# Mutating a nanobody against a DUF3006 protein

Our target was a DUF3006 domain-containing protein from Eubacteriales.

Target sequence: MDLLIVDRIEENTAVCEDEQGNMQSIPLSQLPAGVKEGDCLVRKEDGYLIDRQLTQRRRQEILDLQNSLWN

Starting nanobody, numbered sequentially along the chain: QVQLQESGGGLVQPGGSLTLSCAASGYTSRNRIVGWFRQAPGKENEGVAAITFLDGTPTYADSVKGRFTISRDNAKDTVYLRMNSLKPEDTAIYYCASIQLRLSLSDRKEYWGQGTQVTVSS

The predicted pose of the binder on its target:
């Protein structure tokens, strides 16, 4: 429900895309260290966590889509 | 409004090299796959290479593996196709295409450029 994808990292914020395609700026202080572009975030009470399983699954699904473009 | 502009095509001798560029504008998100496709005279459109814009994972058609390299520059919203060891069979109009992704990967939109001609001939 409260899922975001990190689109880019700016000096103090991560610009993230929600499920509707709207962009949100999240302060890096609310994000785990090491957050990077393409990470999937899940909302917590006072910040976000990286959902590493969802991030990896989504990367594999995108690779599968890339490979299907030859058809 | 999303627009894609290819550049870098031209005439080159067999064995030569070219680098194509695909510059994008109008996107609000970098969450997309960008690919190169080509169409030779009298032939079907075929995929050449694709890259995930955010993480840079490339994929290639078998016919170009080892000869072509796709890459991206996130700061310029640009994707490149470096073509080496060109053959007459690579002669085609090369199109850049972009697939804008959402969290749901079934909810996606495709955009296409106008094409750039590559001719490999003596």
């Amino acid at each position: 429900m409260d899922l975001l994808i990190v689109d880019r990292i700016e000096e103090n914020t991560a610009v993230c895309e929600d499920e509707q395609g709207n962009m949100q700026s999240i302060p890096l202080s609310q994000l785990p260290a090491g957050v990077k572009e393409g990470d999937c975030l899940v909302r917590k009470e006072d910040g976000y966590l990286i959902d590493r399983q969802l991030t990896q699954r989504r990367r594999q699904e995108i690779l599968d889509l890339q490979n299907s473009l030859w058809n | 409004q999303v627009q894609l502009q290819e550049s870098g095509g031209g005439l080159v001798q067999p064995g030569g090299s070219l680098t194509l560029s695909c510059a994008a504008s109008g996107y609000t998100s970098r969450n997309r796959i960008v690919g190169w496709f080509r169409q030779a005279p009298g032939k079907e459109n075929e995929g050449v290479a694709a890259i995930t814009f955010l993480d840079g994972t490339p994929t290639y058609a078998d016919s170009v593996k080892g000869r072509f390299t796709i890459s991206r520059d996130n700061a310029k919203d640009t994707v490149y196709l470096r073509m080496n060891s060109l053959k007459p069979e690579d002669t085609a109009i090369y199109y850049c295409a972009s697939i804008q992704l959402r969290l749901s990967l079934s909810d996606r939109k495709e955009y296409w450029g106008q094409g750039t001609q590559v001719t490999v001939s003596s």

Every structure and change in binding you will meet here was predicted, not measured.

## Trial 1: Thr59Asp/Leu103Asn

The Thr59Asp/Leu103Asn variant's predicted affinity was roughly maintained, so the starting design remained our reference, the best so far. In CDR2, Asp59 traded threonine's hydrogen bond to target Gln66 for one to Trp70. In CDR3, Asn103 lay against target Leu3, Ile5 and Glu19, as leucine had, which may explain why little changed.

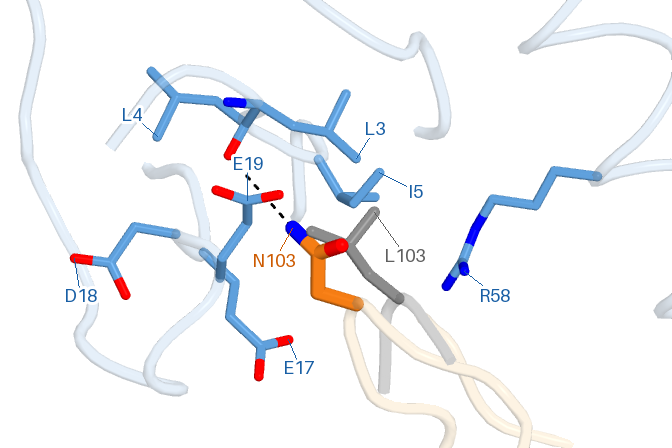
Leu103Asn, with the old side chain gray, the new one orange, and target residues including Leu3, Ile5 and Glu19 blue. Each close-up shows one of several predicted models, with close polar atoms joined by dashes; the text follows the consensus of the predictions, so the two can differ.

## Trial 2: Thr52Tyr/Ser104Asp

Once Thr52Tyr/Ser104Asp was in the sequence, predicted affinity was far higher, and this became the reference. In CDR2, Thr52 had hydrogen-bonded to target Gln66; tyrosine instead rested on Ile62, in a target helix. Position 104 in CDR3 made no lasting contact either way. Covering a hydrophobic side chain with an aromatic ring is a plausible explanation, but remember that the mutations came together.

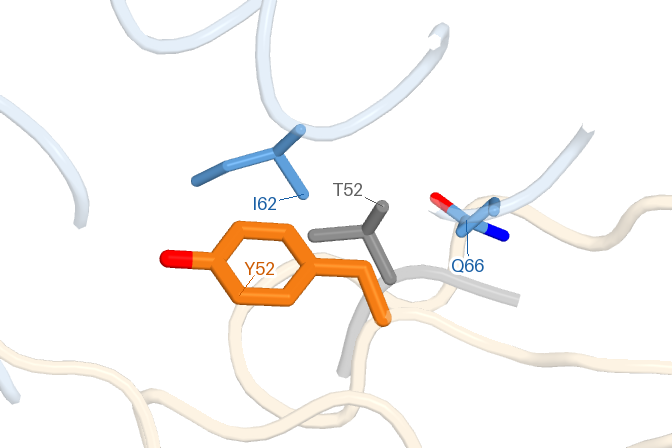
Thr52Tyr beside target Ile62 and Gln66.

## Trial 3: Arg32Tyr

With Arg32Tyr, the nanobody was predicted to rank above the reference as a binder, and it took over that role. Neither side chain at this CDR1 position steadily touched the target. Elsewhere, binder Ala50 gained contact with target Gln66, and binder Thr59 with target Asn67, so the effect may have been indirect.

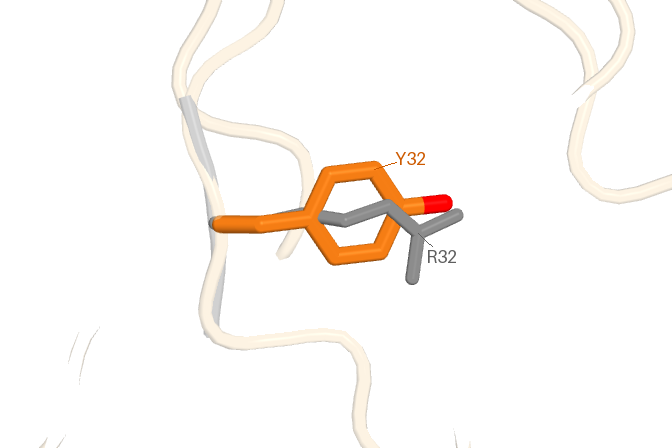
Arg32Tyr, with no target residue near enough to draw.

## Trial 4: Arg30Asp/Asp55Ser

When Arg30Asp/Asp55Ser was made, the nanobody was expected to bind far worse. Look at the charges. Arg30 in CDR1 had formed salt bridges with target Asp7 and Glu37; aspartate lost them and put a negative charge beside Asp7. In CDR2, Ser55 lost only a glancing contact with target Arg59. The charge reversal seemed the likelier cause.

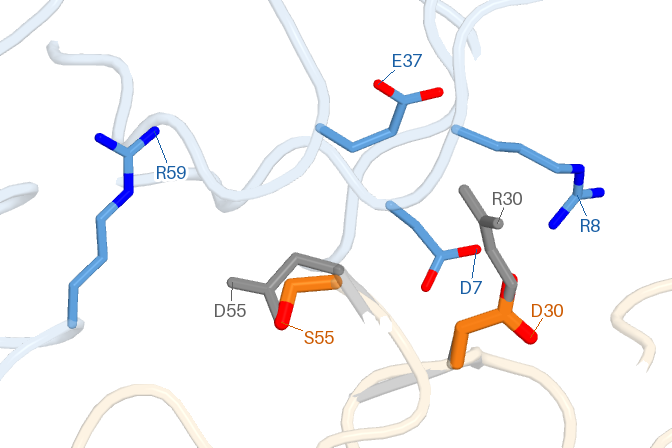
Arg30Asp/Asp55Ser with target Asp7, Arg8, Glu37 and Arg59.

## Trial 5: Thr28Ser

The Thr28Ser variant's computed affinity stayed about level, and we kept the reference. Both side chains at this CDR1 position merely grazed the target around Arg8 and Met23, so the missing methyl group probably had little to do.

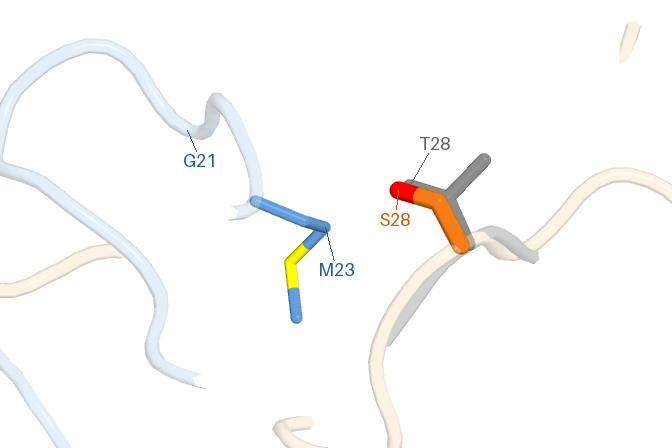
Thr28Ser near target Gly21 and Met23.

## Trial 6: Pro58Thr

Once Pro58Thr was in place, modelled affinity was essentially unchanged, and the reference stood. Proline and threonine both just brushed target Gln66, suggesting that CDR2 did not depend on the rigid proline ring here.

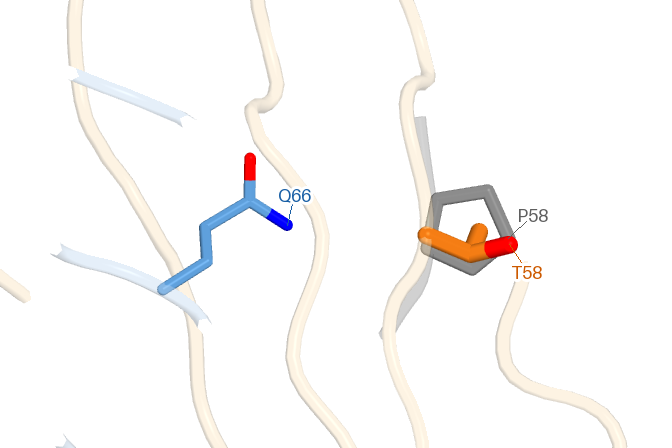
Pro58Thr near target Gln66.

## Trial 7: Asn31Lys/Thr59Tyr

With Asn31Lys/Thr59Tyr, the nanobody fell far below the reference in predicted binding. In CDR1, Lys31 replaced a hydrogen bond to target Glu17 with a salt bridge. Tyr59 hydrogen-bonded to target Asn67 instead of Gln66. That sounds reasonable, yet binder Ser29 lost contact with target Met23, and binder Arg30 lost its bridge to target Asp7. The larger side chains may have unsettled the fit.

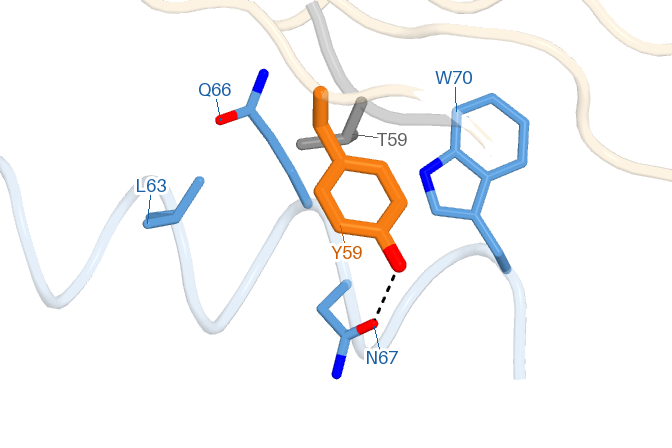
Thr59Tyr among target Leu63, Gln66, Asn67 and Trp70.

## Trial 8: Asn31Arg/Thr59Arg

When Asn31Arg/Thr59Arg was introduced, the nanobody was predicted to bind far worse. Arg31 bridged to target Glu17 but also approached the positive Arg58, a possible repulsion that neutral asparagine had avoided. Binder Arg59, like tyrosine before it, exchanged the hydrogen bond to target Gln66 for one to Asn67. Either mutation could have been responsible.

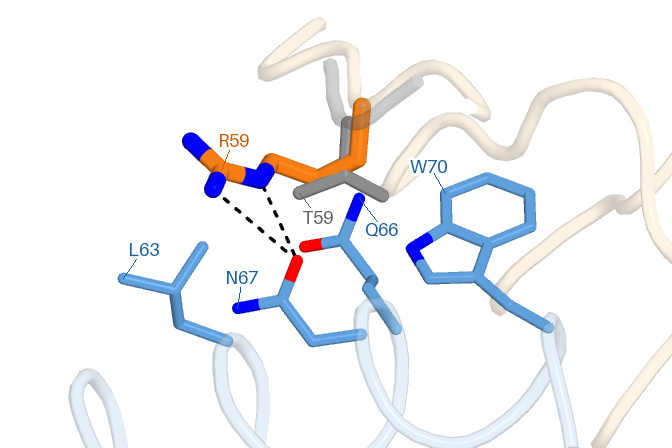
Thr59Arg among target Leu63, Gln66, Asn67 and Trp70.

## Trial 9: Leu54Thr/Leu103Glu

The Leu54Thr/Leu103Glu variant's predicted affinity decreased sharply. Thr54 in CDR2 kept leucine's contact with target Glu37. Glu103 lost contact with target Ile5 and brought its negative charge near Glu19. Recall that neutral asparagine was tolerated here in trial 1: charge seemed a likelier problem than polarity, although Thr54 may have contributed.

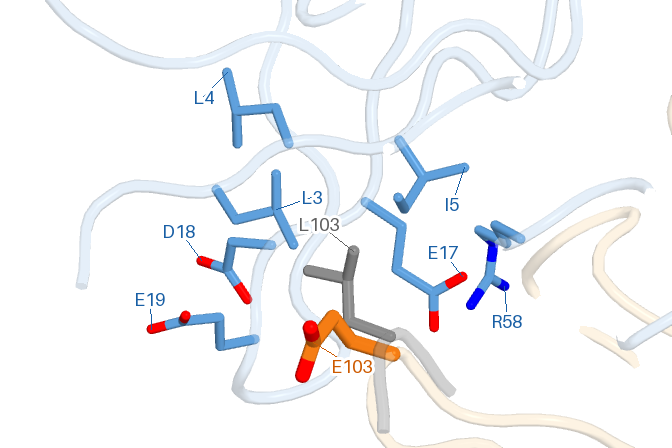
Leu103Glu with target residues including Leu3, Ile5, Glu19 and Arg58.

## Trial 10: Ile33Gln/Leu54Ser

Once Ile33Gln/Leu54Ser was in the sequence, computed affinity was lower. Ile33 in CDR1 had nestled against target Ile62, Leu65 and Gln66. Glutamine hydrogen-bonded to the target's Ile62 backbone and Trp70 but left Leu65, while Ser54 let go of target Glu37. The new hydrogen bonds apparently did not repay the lost nonpolar contact.

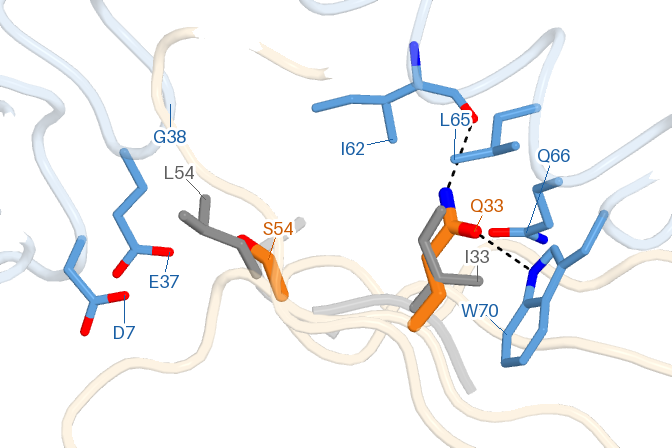
Ile33Gln/Leu54Ser with target residues including Glu37, Ile62, Leu65 and Trp70.

## Trial 11: Ile51Ser/Thr59Val

With Ile51Ser/Thr59Val, the nanobody was predicted to be a weaker binder than the reference. Position 51 in CDR2 only skimmed target Gln66, before and after. Val59 stayed against target Gln66, Asn67 and Trp70 but lacked the hydroxyl to bond with Gln66. Since Asp59 had lost that bond without evident cost, the contacts did not fully explain this result.

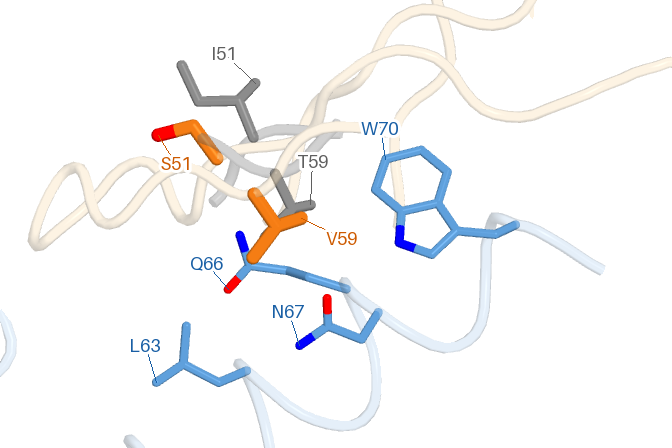
Ile51Ser/Thr59Val with target Leu63, Gln66, Asn67 and Trp70.

## Trial 12: Ser29Arg/Ile99Pro

When Ser29Arg/Ile99Pro was made, the nanobody was expected to bind far worse. Arg29 in CDR1 kept contact with target Met23 and added a salt bridge to Glu17. Pro99 lost a faint contact with target Leu69, and further along CDR3, Leu105 and Arg108 came off target Ile62 and Leu65, respectively. Proline restricts the backbone, so it may have reshaped that loop.

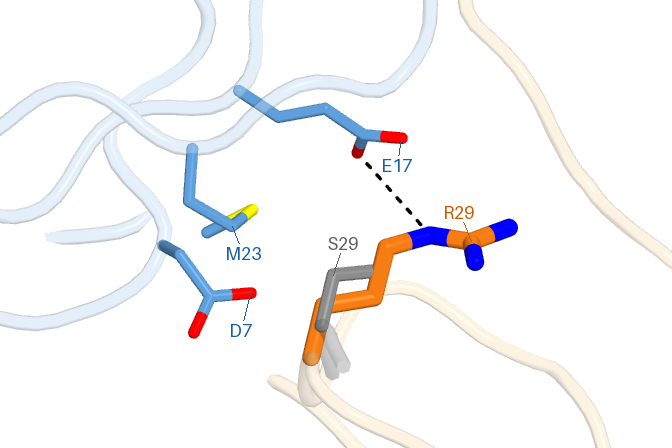
Ser29Arg with target Asp7, Glu17 and Met23.

## Trial 13: Arg30Gly

The Arg30Gly variant's modelled affinity decreased. Here we saw position 30 on its own. Glycine retained a backbone hydrogen bond to target Asp7 but lost the salt bridges to Asp7 and Glu37. Together with trial 4, this suggested that the acidic patch favored a long, positive side chain.

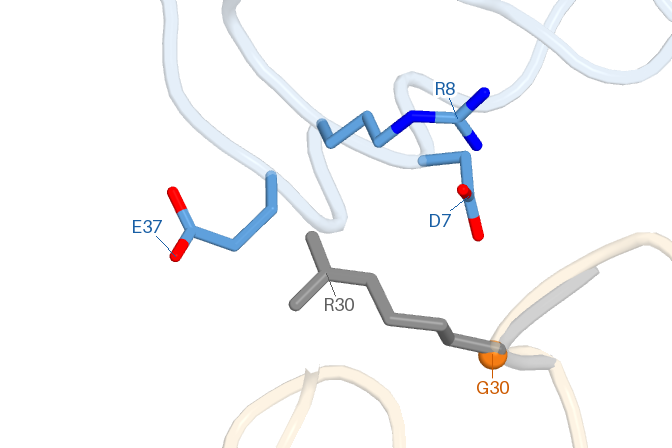
Arg30Gly with target Asp7, Arg8 and Glu37.

## Trial 14: Ser29Asn/Arg102Lys

Once Ser29Asn/Arg102Lys was in place, predicted affinity was lower. Asn29 still touched target Met23. Lys102 in CDR3 kept its backbone hydrogen bond to target Arg58 but lost arginine's contact with Gly21, and binder Arg30 loosened its hold on target Asp7. These modest shifts did not single out either mutation.

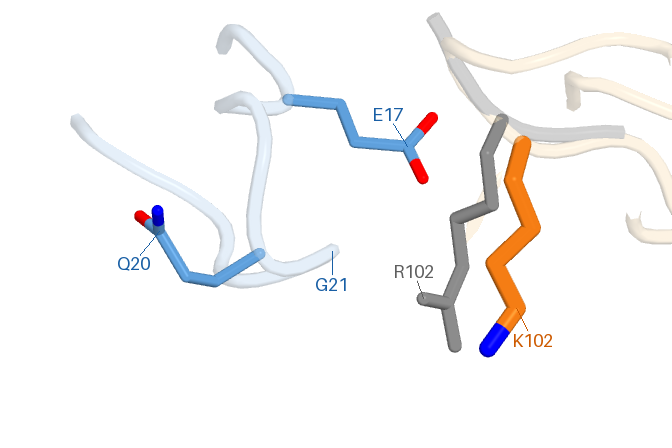
Arg102Lys with target Glu17, Gln20 and Gly21.

## Trial 15: Tyr52Asn/Leu54Gln

With Tyr52Asn/Leu54Gln, the nanobody ranked below the reference in predicted binding. Asn52 scarcely reached target Ile62, where the ring had rested. Gln54 stayed against target Glu37 and added hydrogen bonds to the backbone of Val6 and Asp7, while binder Arg30 lost much of its contact with Asp7. Uncovering target Ile62 was a plausible cost.

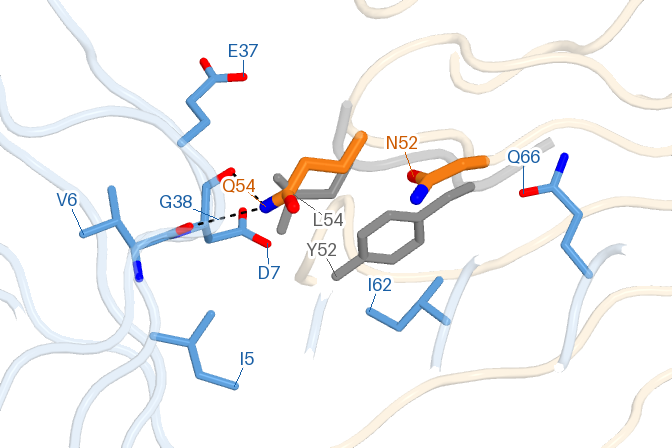
Tyr52Asn/Leu54Gln with target residues including Val6, Asp7, Glu37 and Ile62.

## Trial 16: Asp55Leu/Pro58Thr

When Asp55Leu/Pro58Thr was made, the nanobody was predicted to bind better, and this became the reference. Asp55 had hardly met target Arg59; leucine settled against it, perhaps using arginine's nonpolar stem. Thr58 still only brushed target Gln66, and because Pro58Thr alone had been neutral, leucine probably earned the gain. Notice that binder Arg30 lost its bridge to target Asp7 here too, so that loss alone need not have caused the earlier setbacks.

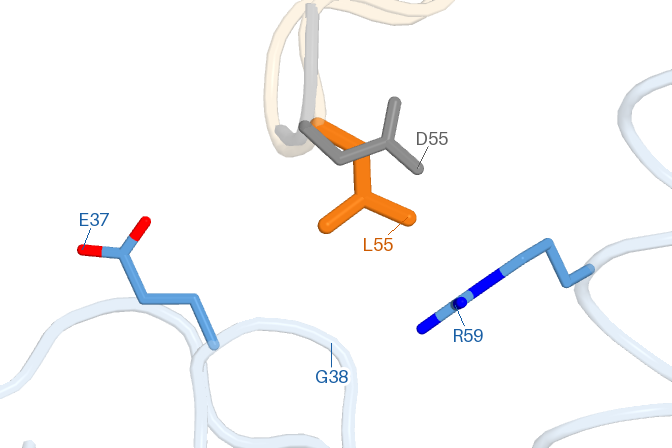
Asp55Leu with target Glu37, Gly38 and Arg59.

## Trial 17: Asn31Asp/Tyr52Thr

The Asn31Asp/Tyr52Thr variant's computed affinity decreased greatly. Asp31 gained a salt bridge to target Arg58, but faced a like charge at Glu17, asparagine's former hydrogen-bond partner. Thr52 regained a backbone hydrogen bond to target Gln66 and gave up Ile62. Both the repulsion and the missing ring could have hurt.

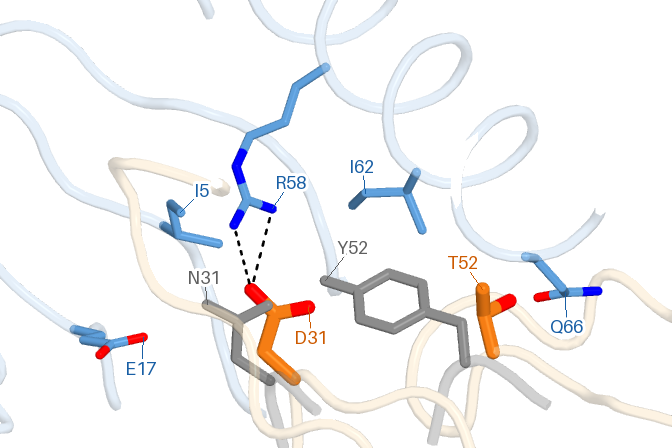
Asn31Asp/Tyr52Thr with target residues including Glu17, Arg58, Ile62 and Gln66.

## What the predictions favored

So where did we end up? The best design came from trial 16, carried Arg32Tyr/Thr52Tyr/Asp55Leu/Pro58Thr/Ser104Asp, and was predicted to bind far better than the start.

Final sequence: QVQLQESGGGLVQPGGSLTLSCAASGYTSRNYIVGWFRQAPGKENEGVAAIYFLLGTTTYADSVKGRFTISRDNAKDTVYLRMNSLKPEDTAIYYCASIQLRLDLSDRKEYWGQGTQVTVSS

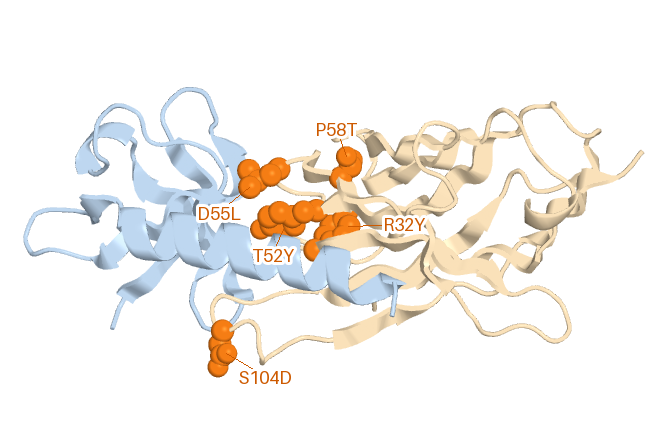
The final complex, with the target pale blue, the binder pale orange, and side chains that differ from the start as orange spheres.

Along the target's helical face, the predictions favored hydrophobic and aromatic side chains. Binder Ile33, Tyr52, Leu101 and Leu105 gathered around target Ile62, binder Leu55 met target Arg59, and framework Phe37 met target Leu69. The binder's small Thr59 suited target Gln66, Asn67 and Trp70, while its Tyr32 helped without steady contact.

Across the target's strands and loops, they favored a positive binder Arg30 by target Asp7 and Glu37, a neutral binder Asn31 bonding to target Glu17, and uncharged residues at binder position 103.

The things to avoid came mostly from paired mutations, so take them as inferences: removing the binder's Arg30, either charge at 31, an acid at 103, bulk at 59, proline at 99, and polar replacements for Ile33, Leu54 or the ring of Tyr52. Above all, the predictions favored preserving close nonpolar contact over adding a salt bridge or hydrogen bond.